# Designing a minibinder against a Streptomyces AbiEii/AbiGii family protein

The target is a Streptomyces nucleotidyl transferase of the AbiEii/AbiGii toxin family, or possibly one domain of it.

Target sequence: MDDLHRQLIRIGLDALAEDYGYALAGGYAVQAHRIVNRVSDDVDLFAPFGRASREMEQAAERITTAYEAAGYTVEQVHLTPTYTRLNVTDAALGAQSKVELVAEFLHHTPVDSDLGPVLHRDDVASGKTSALFTRAEVRDAIDVAG

Starting binder sequence: SRREFRRIAERFLEVVLAALRAGRRDLAREHLRFLSAFDRYVADLGGEEPPGARDVQEALFRVALELHESGDVSDEAIRRAEAVLEALKNA

Predicted starting complex, target first:
């Protein structure tokens, strides 16, 4: 995990874990559980569906403020009750990352890590289907589930 | 593309509504596990959001929220989802 993503995860979880229930998900959660060692271009933070969907706008504002206070430029690309996408830019390094907030149906308590809370590995496995859905072949994932 | 979006959105609405009409709220919940992934897909389409995308997202979210909060789905939420599906089919 490079320094940019480590810092974005640290700042994001510091902003959102305790007050909003977010935990690390996606590719870096897979790495944290040592399931697969894959590089990811995204920071994914998940929180329980009911709470997160009611608080999504406030959570997006909180993490945006935290990233801006740390010196990043933040662009809000998309915001629904269940999903936020931010583009976070380190202008000094010319580096950018997506940071995504997701209201998700979670069944297990997150586990602690050096970076903050991480989704339980059984919830990480469930999230893998959601990652496949975001590709151009989204129709195939729905058909399998149906 | 708009054609691909329409096909995916129609299918998502169809499977959710079919499950609800069959009284299979558990199955509707399973389909709605894909709601956040659908939102990501719409975000991936960029600045040219397909017509009706927000309506689809709102209709599906309403169903998901009602199922989560009470375990049931109101007739109004079902009618809204049906109207959105009809609009997609006629676009």
């Amino acid at each position: 995990m490079d320094d940019l993503h480590r810092q974005l995860i640290r700042i994001g979880l510091d902003a959102l874990a305790e007050d909003y229930g977010y935990a690390l998900a996606g590719g870096y959660a897979v790495q944290a559980h040592r399931i697969v060692n894959r590089v990811s271009d995204d920071v994914d933070l998940f929180a329980p569906f009911g709470r997160a969907s009611r608080e999504m706008e406030q959570a997006a504002e909180r993490i945006t403020t935290a990233y801006e206070a740390a010196g990043y430029t933040v662009e809000q690309v998309h915001l629904t009750p269940t999903y936020t996408r931010l583009n976070v830019t380190d202008a000094a390094l010319g580096a950018q990352s997506k940071v995504e907030l997701v209201a998700e149906f979670l069944h297990h308590t997150p586990v602690d890590s050096d970076l903050g809370p991480v989704l339980h590995r059984d919830d990480v496995a469930s999230g893998k289907t959601s990652a496949l859905f975001t590709r151009a072949e989204v129709r195939d994932a729905i058909d399998v589930a149906g | 593309s708009r054609r691909e979006f329409r096909r995916i959105a129609e299918r998502f609405l169809e499977v959710v509504l079919a499950a609800l009409r069959a009284g299979r709220r558990d199955l509707a919940r399973e389909h709605l596990r894909f709601l956040s992934a659908f939102d990501r897909y719409v975000a991936d389409l960029g600045g040219e959001e397909p017509p009706g995308a927000r309506d689809v997202q709102e209709a599906l979210f309403r169903v998901a929220l009602e199922l989560h909060e009470s375990g049931d789905v109101s007739d109004e939420a079902i009618r809204r989802a049906e109207a959105v599906l009809e609009a997609l089919k006629n676009a």

All structures and binding outcomes here are computed predictions, not measurements.

## 1. E4R+A37R+Q57N

Is E4R+A37R+Q57N a gain-of-affinity change to the starting design?

Result: Yes, predicted affinity improves, and this variant becomes the current lead.

Binder position 4 trades a salt bridge with target Arg139 for a hydrogen bond to the backbone of target Ala145. Binder Asn57 rests against target Thr80, whereas glutamine hydrogen-bonded to target His78. Binder Arg37 lands near target Arg135, normally an unfavorable pairing. The whole binder also shifts, so no single mutation can take the credit.

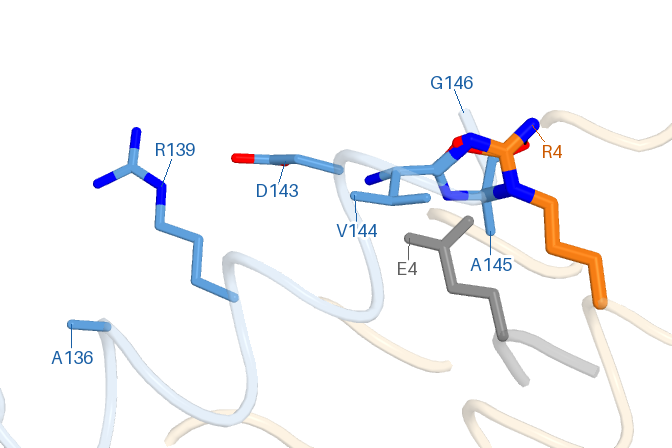
E4R near target Arg139 and Ala145, with the old side chain gray, the new one orange and target residues blue. Here and below, any dashes link polar atoms that lie close in one sampled model; a bond that most other predictions lack is treated as absent in the text.

## 2. R4L+S36T

After R4L+S36T, does the binder attach better than the current lead?

Result: No, it is predicted to attach less well, so the lead stays.

Binder Leu4 touches target Ile142 and Ala145, and binder Thr36 settles against target Tyr83 and Val102. However, leucine's side chain cannot supply arginine's hydrogen bond to the target backbone, a loss that may outweigh the added packing.

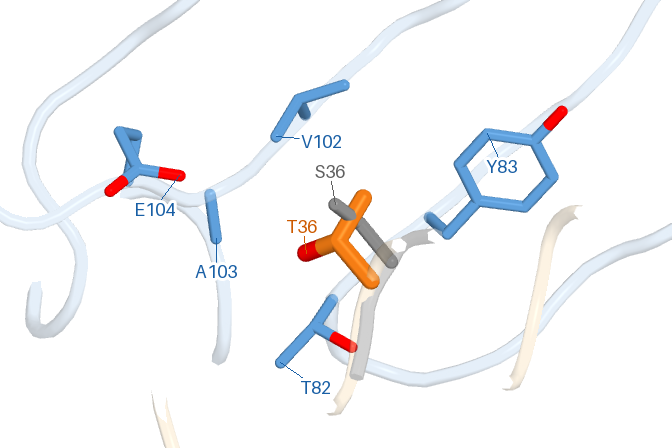
S36T beside target Thr82, Tyr83 and Val102.

## 3. R33F+D39V

How, does R33F+D39V change binding?

Result: It sharply erodes predicted binding and is dropped.

Binder position 33 keeps touching target Phe105 but loses its salt bridge with target Glu104. Binder Val39 still meets target Tyr83 but cannot make aspartate's hydrogen bonds to target Thr80 and Thr82. Either polar loss could contribute.

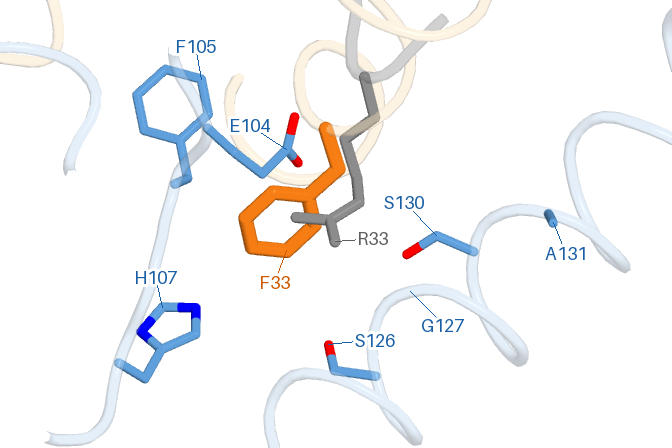
R33F near target Glu104, Phe105 and Ser130.

## 4. A43S+L65M+H68Y

How does A43S+L65M+H68Y alter the way the binder recognizes the target?

Result: Predicted recognition worsens, and the lead stands.

Binder Ser43 still touches target His78, binder Tyr68 keeps histidine's partners, and binder Met65 makes firmer contact with target Phe49. These contacts do not explain the decline.

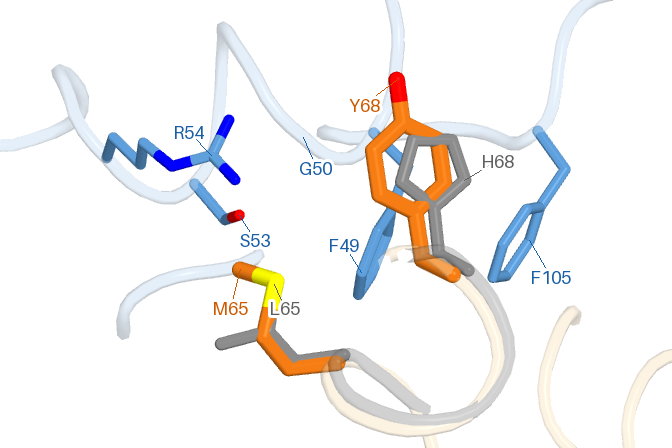
H68Y and L65M near target Phe49, Gly50 and Phe105.

## 5. F34Y+N57E

Does F34Y+N57E bring a gain in affinity?

Result: No, predicted affinity is about the same, and neither mutation is kept.

Binder Tyr34 stays on target Thr134 but exchanges target Arg135 and Val138 for Ala131. Binder Glu57 leaves target Thr80 to hydrogen-bond with His78, while binder Arg33 loses its salt bridge. Gains and losses may cancel.

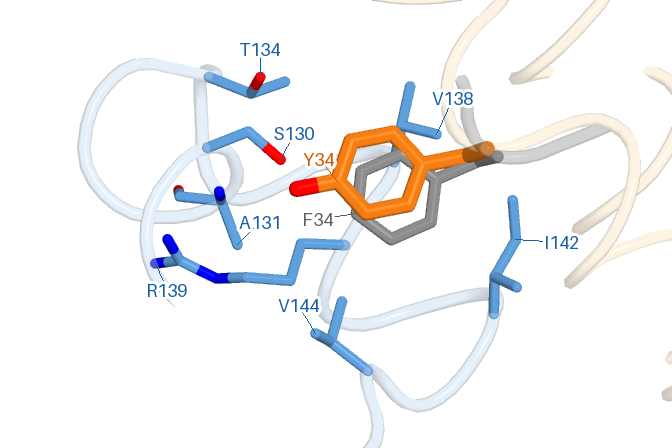
F34Y among target Ala131, Thr134 and Val138.

## 6. L35D+D39N+Y41I

With L35D+D39N+Y41I, does the binder attach better than before?

Result: No, it is predicted to attach about as before, so the lead is unchanged.

Binder Asp35 only grazes the target, and binder position 41 has no lasting contact before or after. Binder Asn39 keeps target Tyr83 but lacks the threonine hydrogen bonds. The binder also repositions, and new contacts, including a hydrogen bond from its Glu30 to target His107, may compensate.

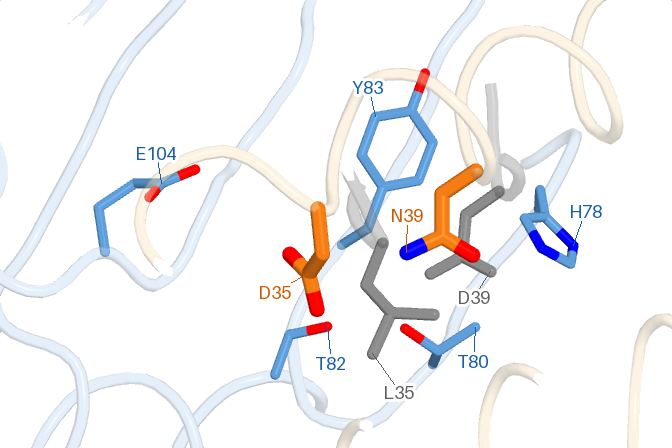
D39N and L35D with target Thr80, Thr82, Tyr83 and Glu104.

## 7. L32V

What does L32V do to binding?

Result: It boosts predicted binding and joins the current lead.

Binder Leu32 only brushes target Phe105, and the smaller valine has no consistent partner. Binder Arg37 no longer sits close to target Arg135, so the gain may come indirectly, through a small adjustment that eases repulsion.

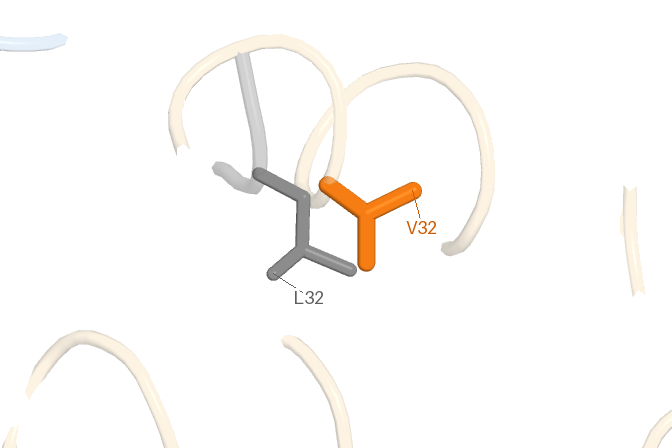
L32V, with no target residue near enough to be drawn.

## 8. R7F+D39F+H68F

How does R7F+D39F+H68F affect recognition?

Result: Predicted recognition worsens greatly, and the variant is discarded.

No reliable binding arrangement emerges, so the new contacts are unknown. In the lead, binder Arg7 has no regular partner, Asp39 hydrogen-bonds to target Thr80 and Thr82, and binder His68 lies against target Phe49 and Gly50. A bulky nonpolar ring at the threonine site is one plausible cause.

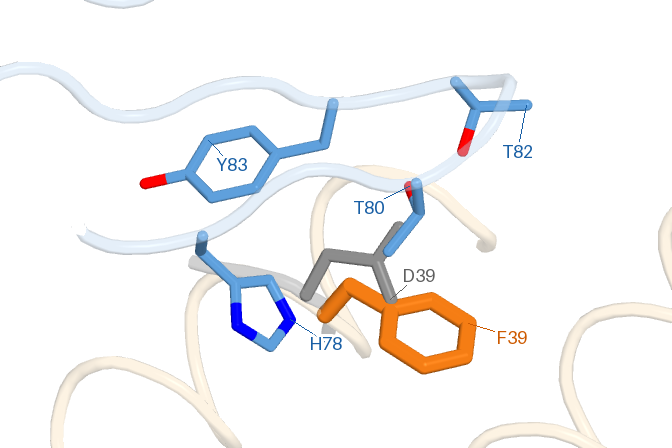
D39F with target His78, Thr80, Thr82 and Tyr83.

## 9. F61D

Is F61D a gain-of-affinity mutation?

Result: No, it greatly reduces predicted affinity, so phenylalanine stays.

Phe61, on the binder's third helix, covers target Phe49, Ser53, Pro81 and Thr82, whereas aspartate reaches only Pro81. This mutation acts alone, so it shows that the position matters. The patch probably needs a broad hydrophobic surface and tolerates charge poorly.

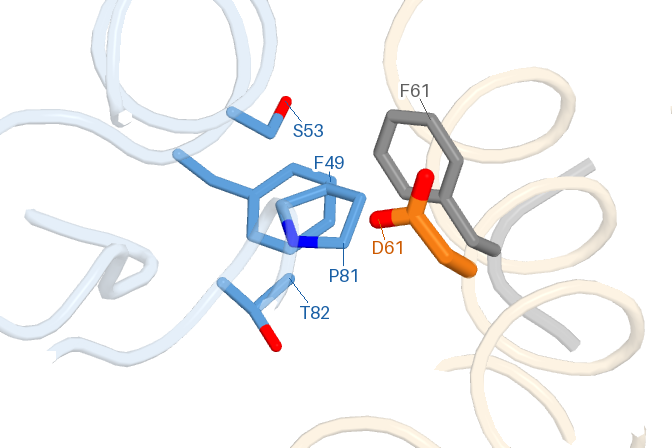
F61D facing target Phe49, Ser53, Pro81 and Thr82.

## 10. R4W+D44H

Does the binder hold on better after R4W+D44H?

Result: No, it is predicted to hold less well, and the lead remains.

Binder Trp4 reaches target Ala145, whereas Arg4 has no stable contact in this lead. Binder His44, however, loses aspartate's salt bridge with target Arg85. That lost charge pair is the likelier cause, though it is not tested alone.

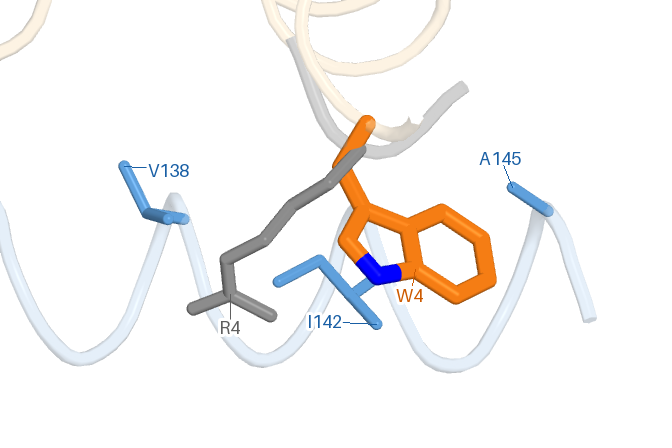
R4W near target Val138, Ile142 and Ala145.

## 11. A43W

How does A43W change binding?

Result: It severely erodes predicted binding, so alanine is retained.

Binder Ala43 fits against target His78 and Arg85. Tryptophan keeps only His78, and binder Asn57 loses its contact with target Thr80. The large ring probably lacks room and disturbs neighboring contacts.

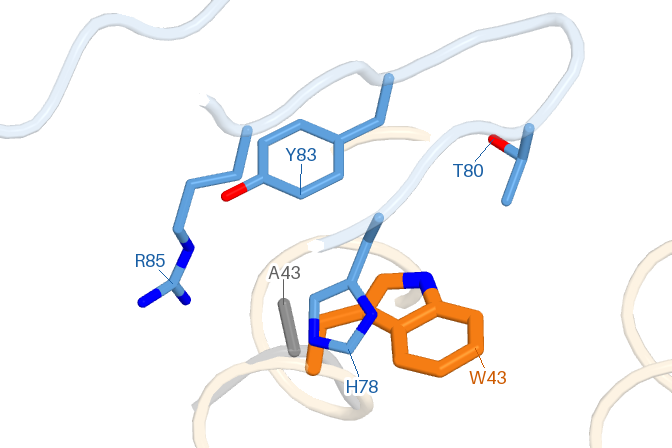
A43W beside target His78, Tyr83 and Arg85.

## 12. R7Y+I8L+D39N

What happens to recognition with R7Y+I8L+D39N?

Result: It is predicted to worsen, and the variant is set aside.

Binder Tyr7 and Leu8 gain contacts with target Asp140 and Glu137, respectively. Binder Asn39 preserves the threonine hydrogen bonds, though it packs less on target Thr80, and binder Asp44 gains a salt bridge with target Lys98. The contacts offer no clear explanation.

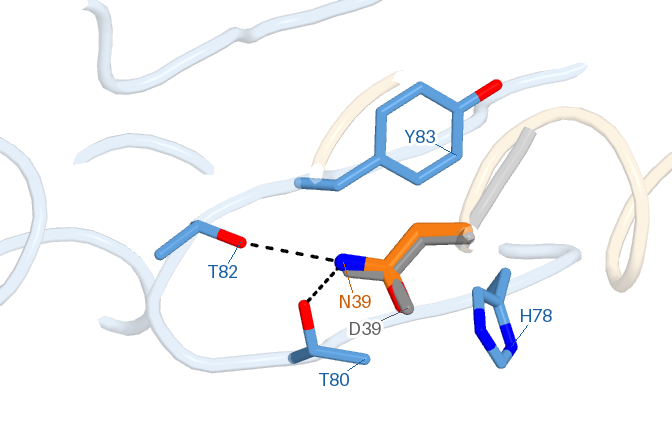
D39N beside target Thr80, Thr82 and Tyr83.

## 13. R11M+F61H

Does R11M+F61H raise affinity?

Result: No, predicted affinity falls steeply, and the lead holds.

Binder Met11 touches target Ala141 as arginine did. Binder His61 keeps phenylalanine's partners and adds a hydrogen bond to target Ser53, while binder His68 loses target Gly50. Together with F61D, this suggests that position 61 needs hydrophobic character as well as reach.

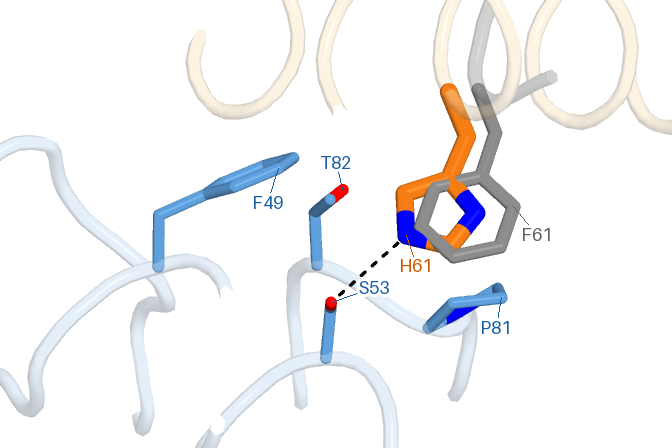
F61H facing target Phe49, Ser53, Pro81 and Thr82.

## 14. D39S+H68I

After D39S+H68I, does the binder attach more firmly?

Result: No, predicted attachment is far weaker, and neither mutation is kept.

The binder cannot be placed reliably on the target. Its Ser39 may be too short to bridge target Thr80 and Thr82, or its Ile68 may fit target Phe49 and Gly50 less well than histidine does. The two effects cannot be separated.

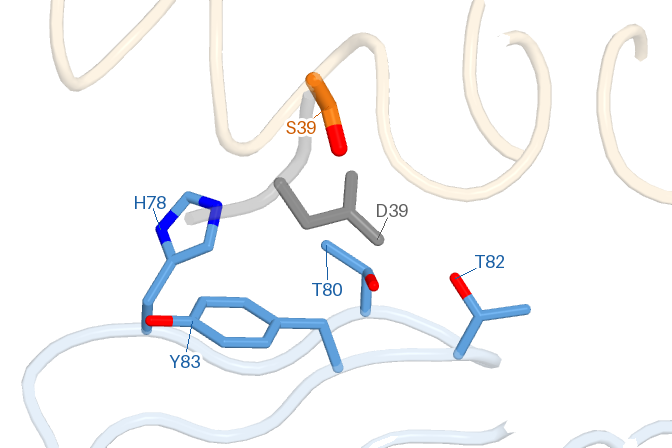
D39S with target His78, Thr80, Thr82 and Tyr83.

## 15. S36N+A81L

Briefly, what does S36N+A81L do to binding?

Result: It boosts predicted binding, making this variant the current lead.

Binder Asn36 packs against target Val102, which serine only skimmed. Nearby, binder Leu27, Arg29 and Glu30 gain contacts with target Phe133, Phe105 and Ser130, respectively. Binder Leu81 has no persistent target contact but could act through the fold, so the credit cannot be assigned.

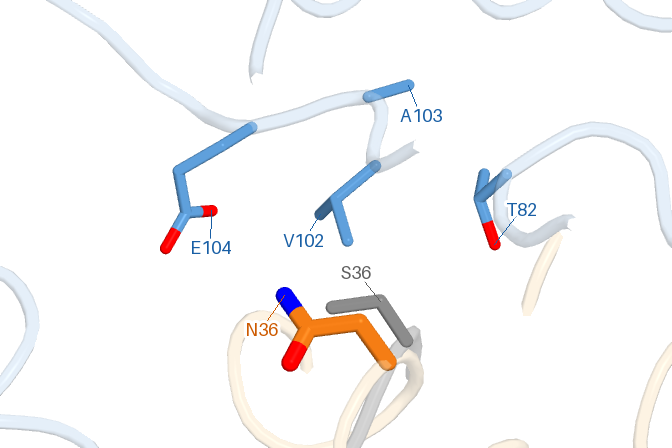
S36N near target Thr82, Val102, Ala103 and Glu104.

## 16. R37H+E49D

How does R37H+E49D alter recognition?

Result: Predicted recognition is essentially unchanged, and the lead stays.

Binder His37 keeps target Ala131 and replaces a like-charge encounter with target Arg135 by a hydrogen bond. Binder loop position 49 only grazes target His78 either way. The apparently friendlier chemistry brings no net gain, which the contacts leave unexplained.

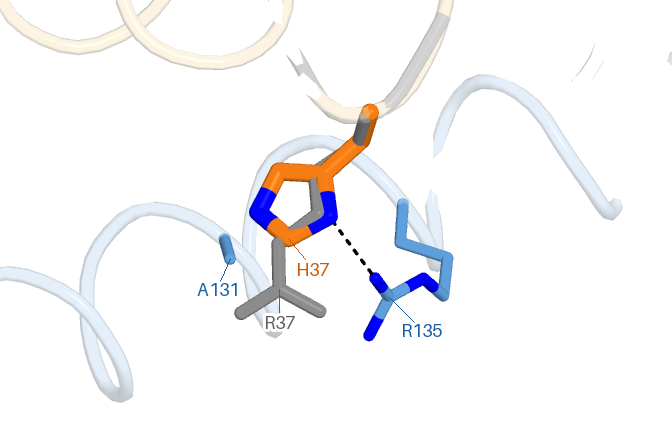
R37H beside target Ala131 and Arg135.

## 17. D39A+A43L

Is D39A+A43L a gain-of-affinity pair?

Result: No, it greatly reduces predicted affinity and is dropped.

Binder Ala39 loses the hydrogen bond and packing with target Thr80, and binder Asn57 also leaves that residue. Binder Leu43 adds contact with target Tyr83, and binder Asn36 gains hydrogen bonds. Losing the hold on target Thr80, crowding at binder position 43, or both may outweigh these additions.

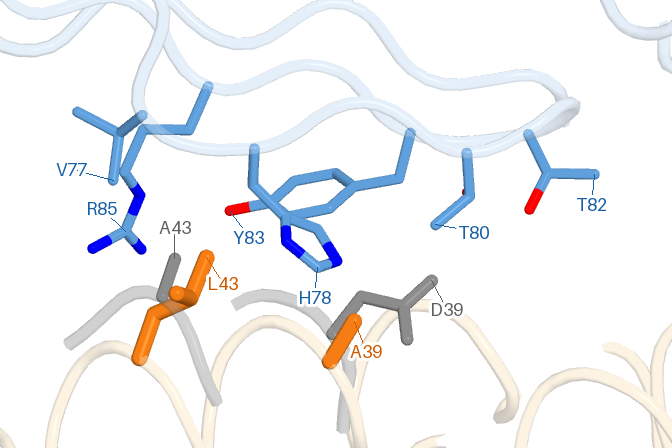
A43L and D39A among target His78, Thr80, Tyr83 and Arg85.

## 18. R29Q+F34I+D39N

With R29Q+F34I+D39N, does the binder attach better than before?

Result: Yes, it is predicted to attach better, and this variant becomes the current lead.

Binder Gln29 keeps target Phe105 and adds a hydrogen bond to target Ser126. Binder Asn39 hydrogen-bonds to target Thr80 and Thr82, whereas the preceding lead's aspartate bonds only to Thr80. Binder Ile34 retains just target Thr134, and binder Glu30 and His31 lose hydrogen bonds, but binder Phe12 gains target Val138 and Ile142. Since D39N also appears in neutral and weaker variants, the credit belongs to the combination.

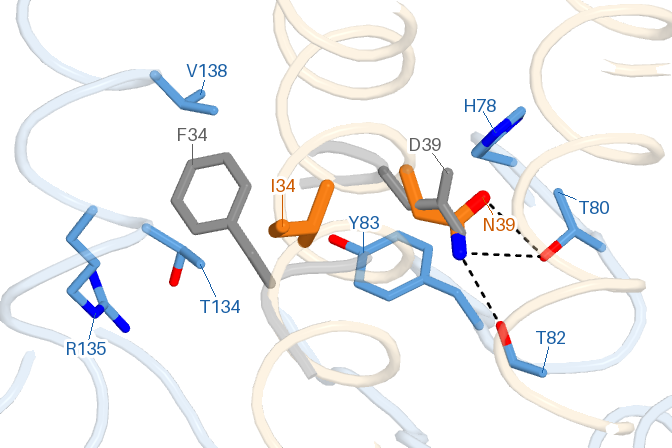
D39N and F34I with target Thr80, Thr82, Tyr83 and Thr134.

## What this target wants from a binder

Variant 18 is the best design overall and is predicted to bind far better than the start. It carries E4R+R29Q+L32V+F34I+S36N+A37R+D39N+Q57N+A81L.

Final binder sequence: SRRRFRRIAERFLEVVLAALRAGRRDLAQEHVRILNRFNRYVADLGGEEPPGARDVNEALFRVALELHESGDVSDEAIRRLEAVLEALKNA

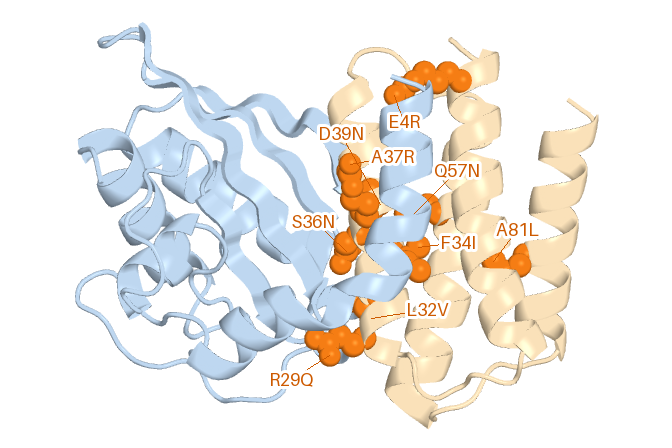
The final complex, with the target pale blue, the binder pale orange and side chains that differ from the start as orange spheres.

The clearest preferences come from single mutations. The predictions favor a hydrophobic ring, phenylalanine, at binder position 61, covering target Phe49, Ser53, Pro81 and Thr82. They favor a small alanine at binder position 43, against target His78, Tyr83 and Arg85, and valine over leucine at binder position 32.

Combined mutations give less certain guidance. At binder position 39 the predictions favor aspartate or asparagine, which can hydrogen-bond to target Thr80 and Thr82. Every variant with another residue there fares far worse. They also support keeping binder Asp44 opposite target Arg85 and binder His68 against target Phe49.

Around this core, the best design uses polar side chains: binder Gln29 bonds to target Ser126, binder Asn36 to target Thr82 and the Ala103 backbone, and binder Arg40 pairs with target Glu100. On the binder's first helix, Arg4 bonds to the target backbone, while Ile8 and Phe12 supply hydrophobic packing around target Ile142.

The predictions argue against polarity or charge at binder position 61, bulk at 43, and giving up the polar partners at 39 and 44, even in variants that gain contacts elsewhere.